Side-chain substitutions in a nanobody designed against PhnA

The target is the bacterial PhnA protein, possibly a single domain of it: MEPRDASGHILQDGDSVTLAKDLKVKGMPKVLKRGETLKNIKVESDTSIECKIGKSTISVIAAFVKKKK

The starting binder is a nanobody, numbered sequentially along its chain as the target is: QVQLVESGGGLVQAGGSLRLSCAASGFTLSDKVVGWYRQAPGKEREFVAAIEVSDGSTYYADSVKGRFTISRDNAKNTVYLQMNSLKPEDTAVYYCAVIDGMAVIRKKLRFYWGQGTQVTVSS

Computed backbone of the complex, before any changes:
């Protein structure tokens, strides 16, 4: 089962995505801005993905990102 | 003890309206994201709408934007999905989910799902 982005496109390990909205990250003081790129994602579930920020990993609702081409 | 109860599904003619409810007990929704997802037979589960309960910010799938409205009633610890201008392709089991946030650091996002409520839109 693969997650889908804000537009319904299938997300896969290694994809790059942009944020579809400003994203409050629980446990982090910084808000990630709409349009920021997250690279080299990993599928976490059919509704979520993860990626690295520095040395840490964040998990994100898949519907809040857009797959980059 | 955490419980989510969806209600408000049913059979409706195309062009009609339904309001779904997602009522939480055993915890407060105020610092959570509540999402609605749907799944039609033979299809993958699809995002419909979400609300950040703390500030009321909303987000909608393109397929429902302008027709569906997600809202909150903090006093009743409940989130609603108002579905207008329903189409046969909206037919699905609708699930609410309570989610820790839009994103979390250093752990997995936890989705807590309701049981689902059937929406059937006839032509």
């Amino acid at each position: 089962m693969e997650p889908r982005d804000a537009s319904g496109h299938i997300l896969q390990d290694g994809d790059s995505v942009t944020l579809a909205k400003d994203l409050k990250v629980k446990g982090m003081p910084k808000v990630l801005k709409r349009g920021e790129t997250l690279k080299n994602i990993k599928v976490e579930s059919d509704t979520s993905i993860e990626c690295k920020i520095g040395k840490s990993t964040i998990s994100v609702i898949a519907a809040f990102v857009k797959k980059k081409k | 003890q955490v419980q989510l109860v969806e209600s408000g599904g049913g059979l409706v003619q195309a062009g009609g309206s339904l309001r779904l409810s997602c009522a939480a007990s055993g915890f407060t929704l105020s610092d959570k994201v509540v999402g609605w997802y749907r799944q039609a037979p033979g299809k993958e589960r699809e995002f419909v709408a979400a609300i950040e309960v703390s500030d009321g910010s909303t987000y909608y799938a393109d397929s429902v934007k302008g027709r569906f409205t997600i809202s909150r009633d903090n006093a009743k610890n409940t989130v609603y999905l108002q579905m207008n201008s329903l189409k046969p392709e909206d037919t699905a089991v609708y699930y609410c989910a309570v989610i820790d946030g839009m994103a979390v650091i250093r752990k997995k996002l936890r989705f807590y799902w309701g049981q689902g409520t059937q929406v059937t839109v006839s032509s």

All structures and binding effects here are model predictions, and experiments might show something different.

(1) The first variant carries Leu109→Arg in the binder's CDR3, where leucine lies against the target strand formed by Ser59, Val60 and Ile61, and its backbone hydrogen-bonds to target Glu44. The predicted effect is strongly negative. Arginine adds a hydrogen bond to Ser59 but no longer reaches Val60, and the binder's Glu52 and Asp55 lose their salt bridges to target Lys24. A long, charged side chain probably fits this largely nonpolar patch poorly, and the starting design remains the incumbent.

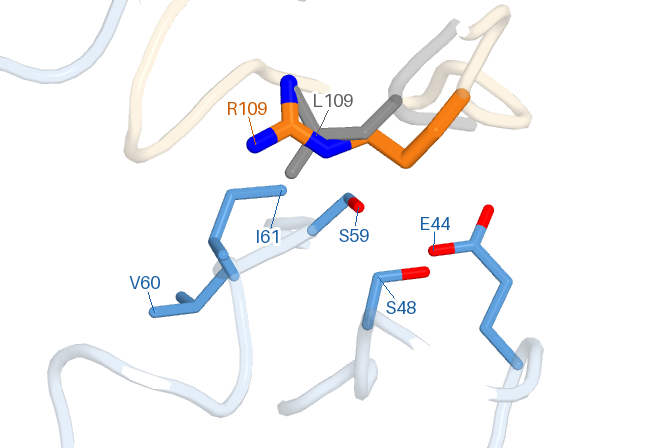
Leu109→Arg, with the old side chain in gray, the new one in orange, and target Glu44, Ser48, Ser59, Val60 and Ile61 in blue. The close-ups each come from a single predicted structure, whose polar contacts are dashed; a bond that most other predictions lack is treated as absent in the text.

(2) Leu109→Ile replaces the same leucine, on target Ser59, Val60 and Ile61, with its isomer. This variant is expected to be a weaker binder and is set aside. Isoleucine keeps all of leucine's partners, and binder Phe111 gains a contact with Ile61, so the contacts do not explain the decline. Branching closer to the backbone may suit the site less well.

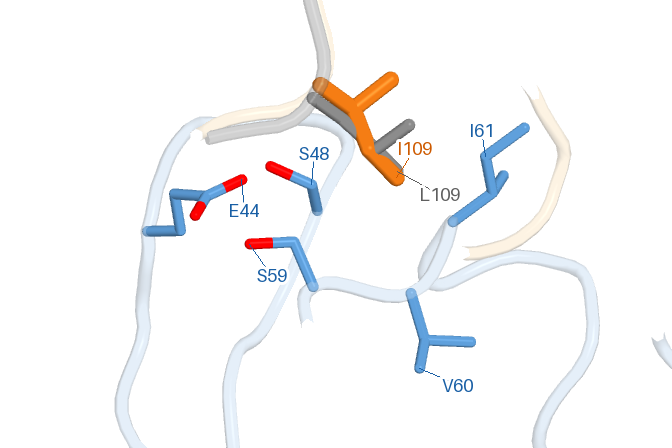
Leu109→Ile beside target Glu44, Ser59, Val60 and Ile61.

(3) This variant combines Tyr59→Arg in CDR2 with Lys108→Ile and Leu109→Phe in CDR3. The tyrosine rests on target Ala6, Ala20, Lys21 and Phe64, the lysine on target Glu44, and the leucine on the Ser59 strand. By the model, the variant is much less likely to bind, and the incumbent stands. Binder Arg59 bonds to the backbone of target Ala63 but leaves Ala6 and Lys21, while Ile108 stays on Glu44. Phe109 reaches target Ser48 but loses the backbone bond to Glu44, and the salt bridges to target Lys24 disappear. The cost cannot be assigned to any one substitution.

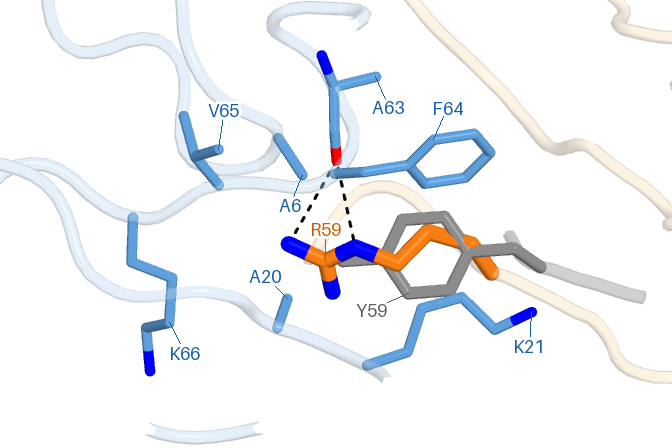
Tyr59→Arg among target Ala6, Ala20, Lys21, Ala63 and Phe64.

(4) Tyr59→Phe removes the hydroxyl from the binder ring that contacts target Ala6, Ala20, Lys21 and Phe64. The substitution is predicted to be beneficial, and this variant becomes the incumbent. Phenylalanine touches the same residues. Since the hydroxyl had no evident hydrogen-bond partner on the target, removing it may spare the cost of drawing a polar group out of water onto a mostly hydrophobic surface.

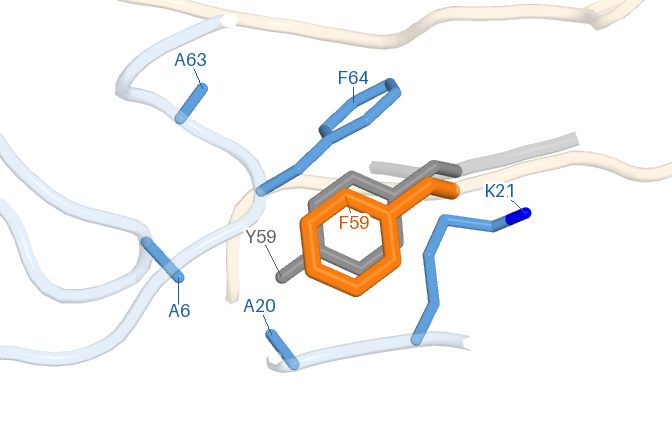
Tyr59→Phe against target Ala6, Ala20, Lys21 and Phe64.

(5) Leu109→Lys alters the binder leucine that, in the current incumbent, touches target Ser48, Ser59, Val60 and Ile61 and bonds through its backbone to Glu44. A much weaker binder is expected, so leucine is retained. Lysine makes no consistent contact with the target, and binder Ala103 also comes away from Val60, although binder Asp100 gains a salt bridge to target Lys26. As with arginine, the likely difficulty is a flexible, charged group at a site that prefers nonpolar packing.

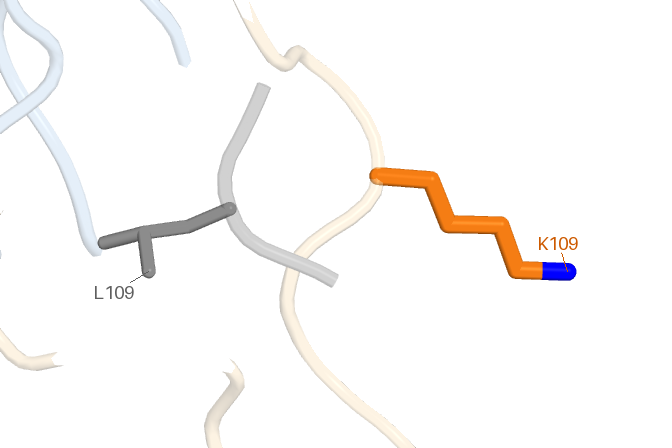
Leu109→Lys, with the old binder superposed on the new pose and no target residue near enough to be drawn.

(6) Val104→Ile adds a carbon to a CDR3 residue that leans on target Lys26 and pairs its backbone with that of target Ser59. The predicted effect is positive, and the substitution joins Phe59 in a new incumbent. Both interactions persist, while a neighbouring backbone bond to Ser59 passes from binder Lys107 to Leu109. The contacts offer no clear cause, but isoleucine may cover more of the lysine's aliphatic stem while keeping the β-branching that favors an extended backbone.

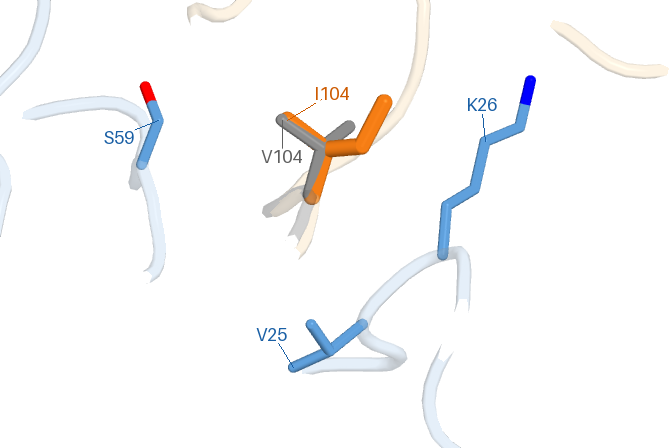
Val104→Ile near target Val25, Lys26 and Ser59.

(7) Ser57→Asp places a negative charge in CDR2, where the serine only grazes target Lys21. It is predicted to be neutral, and the incumbent is unchanged. Aspartate does form a salt bridge with Lys21, but such a pair may gain little over the interactions both charges already have with water.

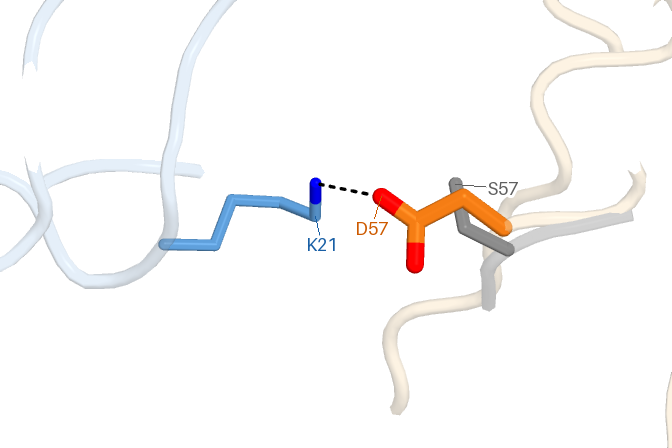
Ser57→Asp next to target Lys21.

(8) Lys108→Thr shortens and neutralizes the CDR3 side chain lying against target Glu44. By the model, the variant is about as likely to bind as the incumbent, which keeps its lysine. Threonine maintains the contact and adds a hydrogen bond to Glu44, suggesting that this position needs neither length nor positive charge.

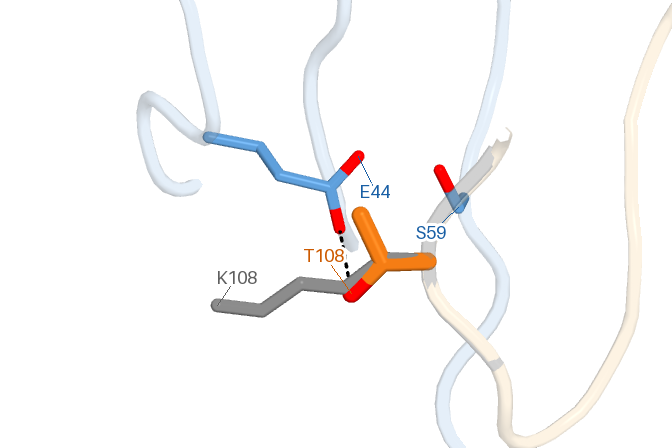
Lys108→Thr with target Glu44 and Ser59.

(9) Asp55→Thr removes the CDR2 carboxylate that forms a salt bridge with target Lys24. The predicted effect is negligible, and aspartate stays. Threonine scarcely reaches Lys24, while binder Ser57 picks up a hydrogen bond to target Lys21. Either the salt bridge contributes little or the new bond offsets its loss.

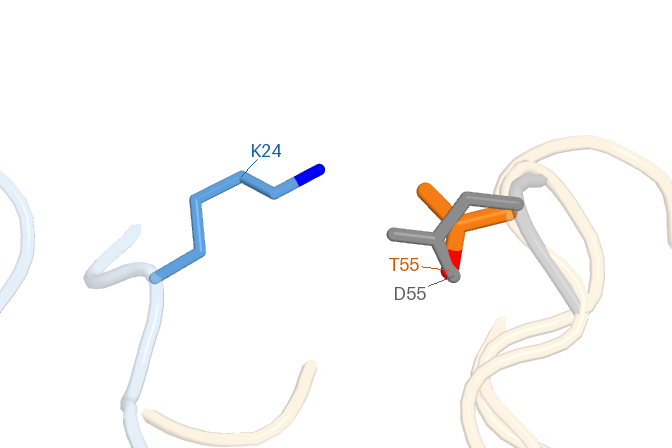
Asp55→Thr next to target Lys24.

(10) Phe59→Trp, Met102→Tyr and Leu109→Ser are made together. Binder Phe59 covers target Ala6, Ala20, Lys21 and Phe64; Met102, in CDR3, touches target Leu23 and Phe64 and pairs its backbone with Ile61; Leu109 sits on the Ser59 strand. The combination is predicted to be strongly deleterious and is discarded. Trp59 leaves Ala6 and bonds to the backbone of target Ala63, while Tyr102 spreads onto Val60 and Ile61 but loses the backbone pairing. Ser109 exchanges its packing for hydrogen bonds to target Glu44, Ser48 and Ser59. These polar gains apparently fail to repay the losses, though no substitution is isolated here.

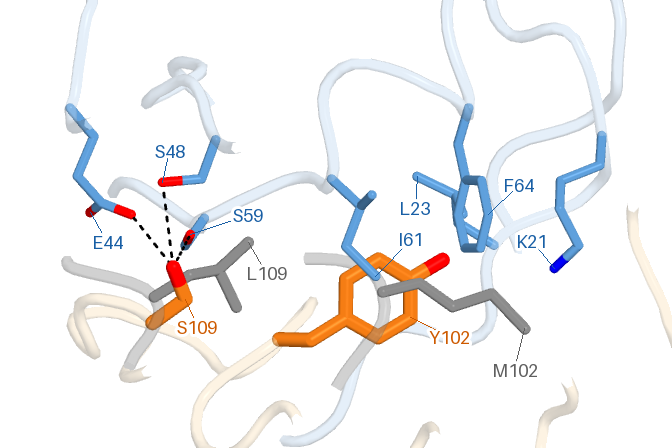
Met102→Tyr and Leu109→Ser near target Leu23, Glu44, Ser48, Ser59, Ile61 and Phe64, with the old binder superposed on the new pose.

(11) Ala103→Leu enlarges a CDR3 residue that contacts target Val25 and Val60 and shares a backbone hydrogen bond with Lys26. The variant is less likely to bind, by the model, and alanine is kept. Leucine reaches target Leu23, Lys24 and Ile58 and adds a backbone bond to Ser59, but it leaves Val60. Next to it, binder Met102 loses both Leu23 and its backbone pairing with Ile61. The extra bulk seems to displace the loop, so touching more of the target need not mean a better fit.

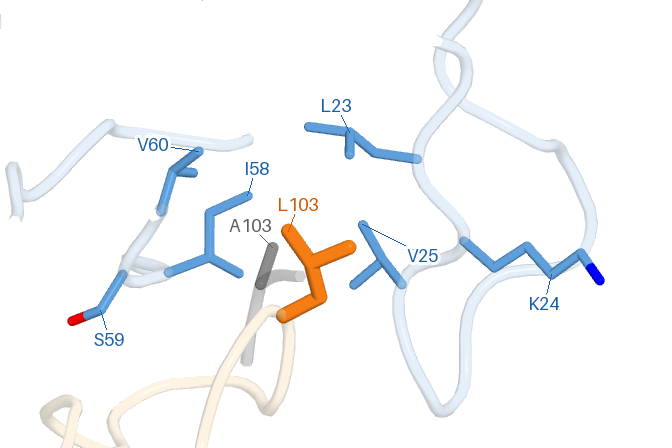
Ala103→Leu among target Leu23, Lys24, Val25, Ile58, Ser59 and Val60.

(12) Met102→Lys, Ile104→Trp and Leu109→Ser all fall in CDR3. They replace the methionine on target Leu23 and Phe64, the isoleucine on Lys26, and the leucine on Ser59, Val60 and Ile61. The result is expected to be a far weaker binder than the incumbent, which stands. Lys102 gives up the methionine's packing and backbone bond and merely brushes the Ser59 strand. Trp104 preserves the isoleucine's contacts, while Ser109 holds on only through hydrogen bonds to Ser59. Losing hydrophobic contact at both 102 and 109 is a plausible cause, although tryptophan may also contribute.

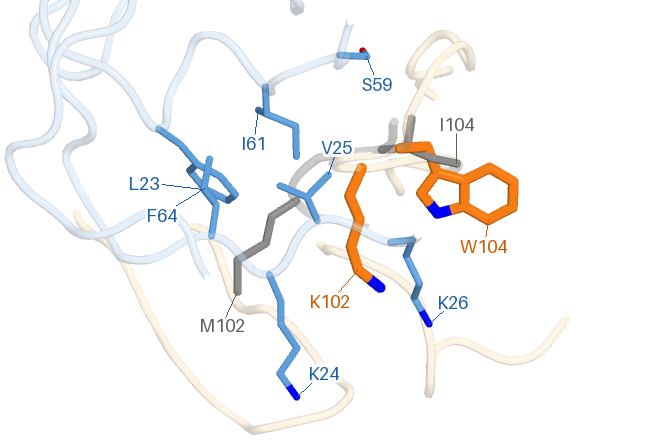
Met102→Lys and Ile104→Trp near target Leu23, Lys26, Ser59, Ile61 and Phe64.

(13) The next variant carries Phe59→Tyr, Met102→Glu and Ile104→Phe. In the incumbent, these positions rest respectively on the target patch of Ala6, Ala20, Lys21 and Phe64, on Leu23 and Phe64, and on Lys26. The predicted effect is negative, and none is carried forward. All three keep their partners, and Glu102 adds a salt bridge to target Lys21 and a hydrogen bond to the Lys24 backbone, so lost contacts are not the explanation. Restoring tyrosine undoes an earlier gain and may account for part of the decline; partly burying a carboxylate could also be costly.

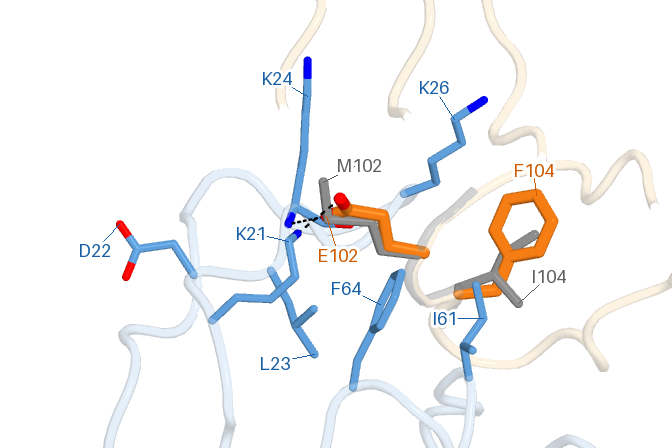
Met102→Glu and Ile104→Phe near target Lys21, Leu23, Lys24, Lys26, Ile61 and Phe64.

(14) Ser57→Asp is now combined with Met102→Pro and Arg106→Asn. The serine is in marginal contact with target Lys21, and the methionine touches Leu23 and Phe64 and pairs with the Ile61 backbone. The arginine, in CDR3, hydrogen-bonds to target Ser56 and pairs with the Thr57 backbone. This variant is expected to be a stronger binder and becomes the incumbent. Asp57 forms a salt bridge with Lys21, as does binder Glu52. Pro102 trades Leu23 for Lys24 while keeping Phe64 and the bond to Ile61, and binder Val33 now meets Ile61. Asn106 keeps its backbone pairing and directs its side chain to the Thr57 backbone instead of Ser56. Proline may stiffen the loop in its bound shape, and asparagine may secure the strand pairing. Because Asp57 alone was neutral, the gain probably involves one or both of these, but their shares are unknown.

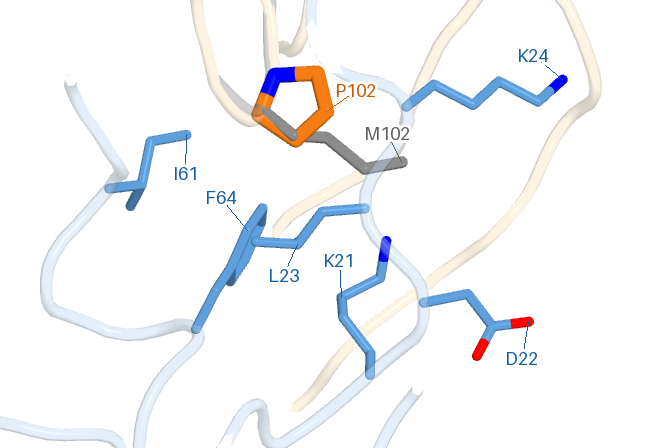
Met102→Pro among target Lys21, Leu23, Lys24, Ile61 and Phe64.

(15) Pro102→Trp puts a large aromatic ring in place of the proline that touches target Lys24 and Phe64 and bonds to the Ile61 backbone. The substitution is predicted to be highly deleterious, so proline remains. Tryptophan lies against Lys21, Leu23 and Phe64 and keeps the backbone bond, but binder Val33 leaves Ile61 and binder Glu52 loses its salt bridge to Lys21. The ring probably crowds its neighbours, and any restraint that proline gave the loop is gone.

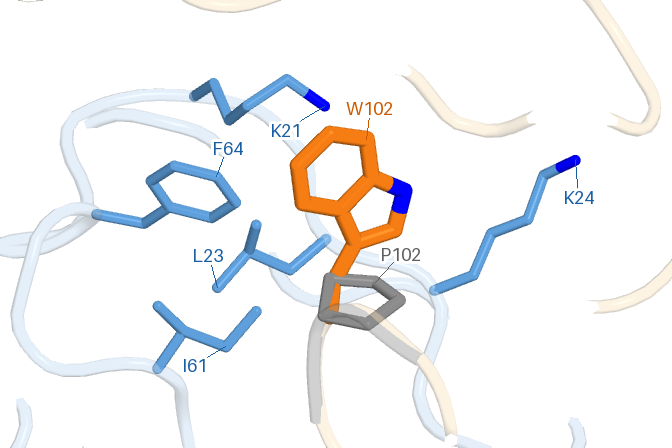
Pro102→Trp among target Lys21, Leu23, Lys24, Ile61 and Phe64.

(16) Asp55→Glu and Asp57→Glu lengthen the CDR2 residues that form salt bridges with target Lys24 and Lys21, while Leu109→Tyr replaces the leucine on target Ser59, Val60 and Ile61. By the model, this variant is far less likely to bind, and the incumbent is retained. Both salt bridges survive, and tyrosine extends to target Ser48. However, binder Val33 and Ala103 lose contact with Ile61 and Val60 respectively, and binder Lys32 ends up near the like charge of target Lys26. Given the earlier sensitivity of position 109, tyrosine is the likeliest cause, though the glutamates are not tested separately.

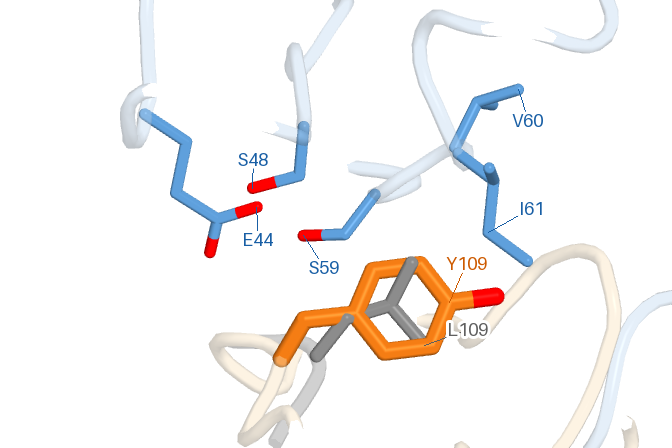
Leu109→Tyr beside target Glu44, Ser48, Ser59, Val60 and Ile61.

(17) Phe59→Met exchanges the binder ring on target Ala6, Ala20, Lys21 and Phe64 for a flexible nonpolar chain. The change is predicted to be neutral, and phenylalanine stays in the incumbent. Methionine misses Ala6 but covers the remainder of the patch, which suggests that hydrophobic character matters more here than aromaticity.

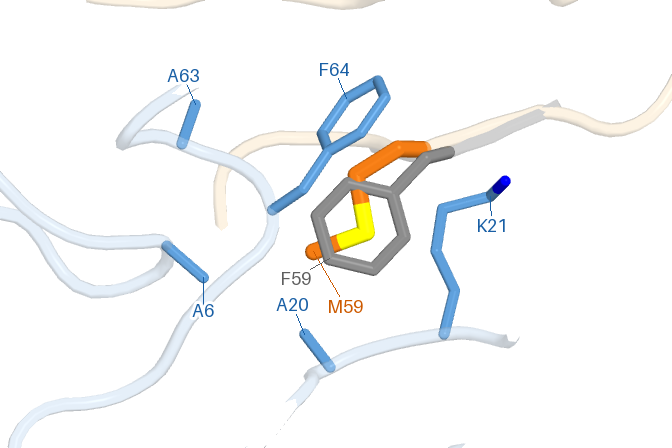
Phe59→Met with target Ala6, Ala20, Lys21, Ala63 and Phe64.

(18) Asn106→Asp puts a charge on the CDR3 residue whose side chain and backbone both bond to the backbone of target Thr57. The variant is expected to bind about as well as the incumbent and is not adopted. Aspartate keeps these bonds and adds packing and a hydrogen bond with target Ser56. Elsewhere, binder Lys32 approaches target Lys26 and binder Glu44 approaches target Glu2, and these like-charge pairs may cancel any local gain. Either short polar residue appears to suit the position.

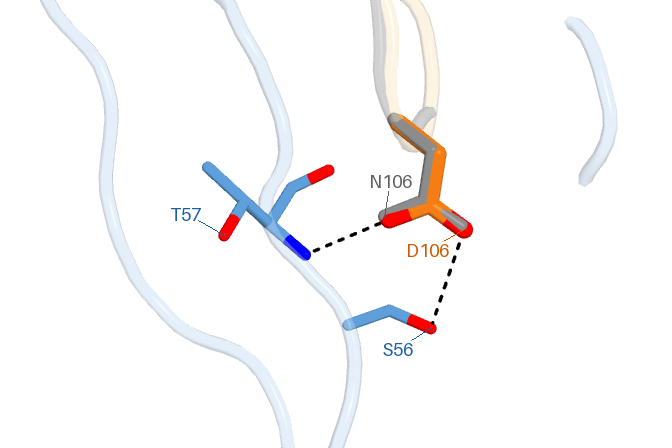
Asn106→Asp beside target Ser56 and Thr57.

(19) Leu109→Phe is made on its own, replacing the binder leucine that contacts target Ser59, Val60 and Ile61 and bonds through its backbone to Glu44. The predicted effect is negative, leaving the incumbent in place. Phenylalanine covers the same strand and reaches Ser48, but the bond to Glu44 is lost. As in the Tyr109 variant, binder Val33 and Ala103 separate from Ile61 and Val60. The ring is probably too bulky to sit here without shifting nearby residues.

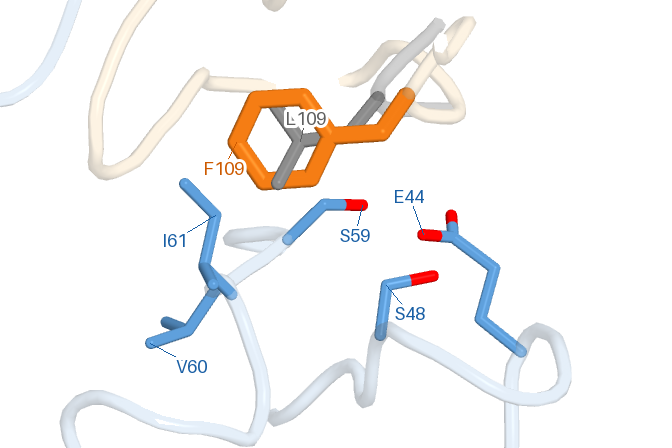
Leu109→Phe beside target Glu44, Ser48, Ser59, Val60 and Ile61.

The best design overall is variant 14, which carries Ser57→Asp, Tyr59→Phe, Met102→Pro, Val104→Ile and Arg106→Asn. It is expected to be a much stronger binder than the starting nanobody, and its interface is predicted with confidence.

Its sequence is: QVQLVESGGGLVQAGGSLRLSCAASGFTLSDKVVGWYRQAPGKEREFVAAIEVSDGDTFYADSVKGRFTISRDNAKNTVYLQMNSLKPEDTAVYYCAVIDGPAIINKKLRFYWGQGTQVTVSS

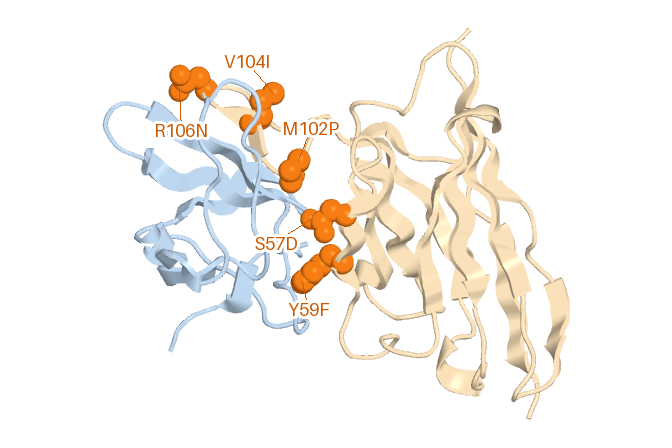
The final complex, with the target in pale blue, the binder in pale orange and the side chains that differ from the start as orange spheres.

The predictions favor a binder whose CDR3 lies along the target's Thr57 to Ile61 strand and its Lys26 loop, held by backbone hydrogen bonds from binder positions 102 to 106 and by closely fitted nonpolar side chains. Leucine is preferred at binder position 109, where every replacement tried, alone or in combination, lowers predicted binding. Position 103 favors alanine over leucine, and 104 favors isoleucine over valine. Proline at 102 belongs to the best combination and is far preferable to tryptophan, while 106 accepts asparagine or aspartate.

Around target Phe64, the predictions favor phenylalanine or methionine at binder position 59, alongside Phe47 and Ala50. Those two residues go untested, as do Ile105 on the target's Gly27, Met28, Ser56 and Ile58, and the framework contacts with target Arg4, Asp46 and Thr47. Binder positions 55, 57 and 108 appear tolerant, since single changes to their salt bridges or hydrogen bonds make little predicted difference. The substitutions to avoid are positive charge or aromatic rings at 109, added bulk at 102 and 103, and those that give up nonpolar packing or backbone pairing in exchange for extra polar contacts.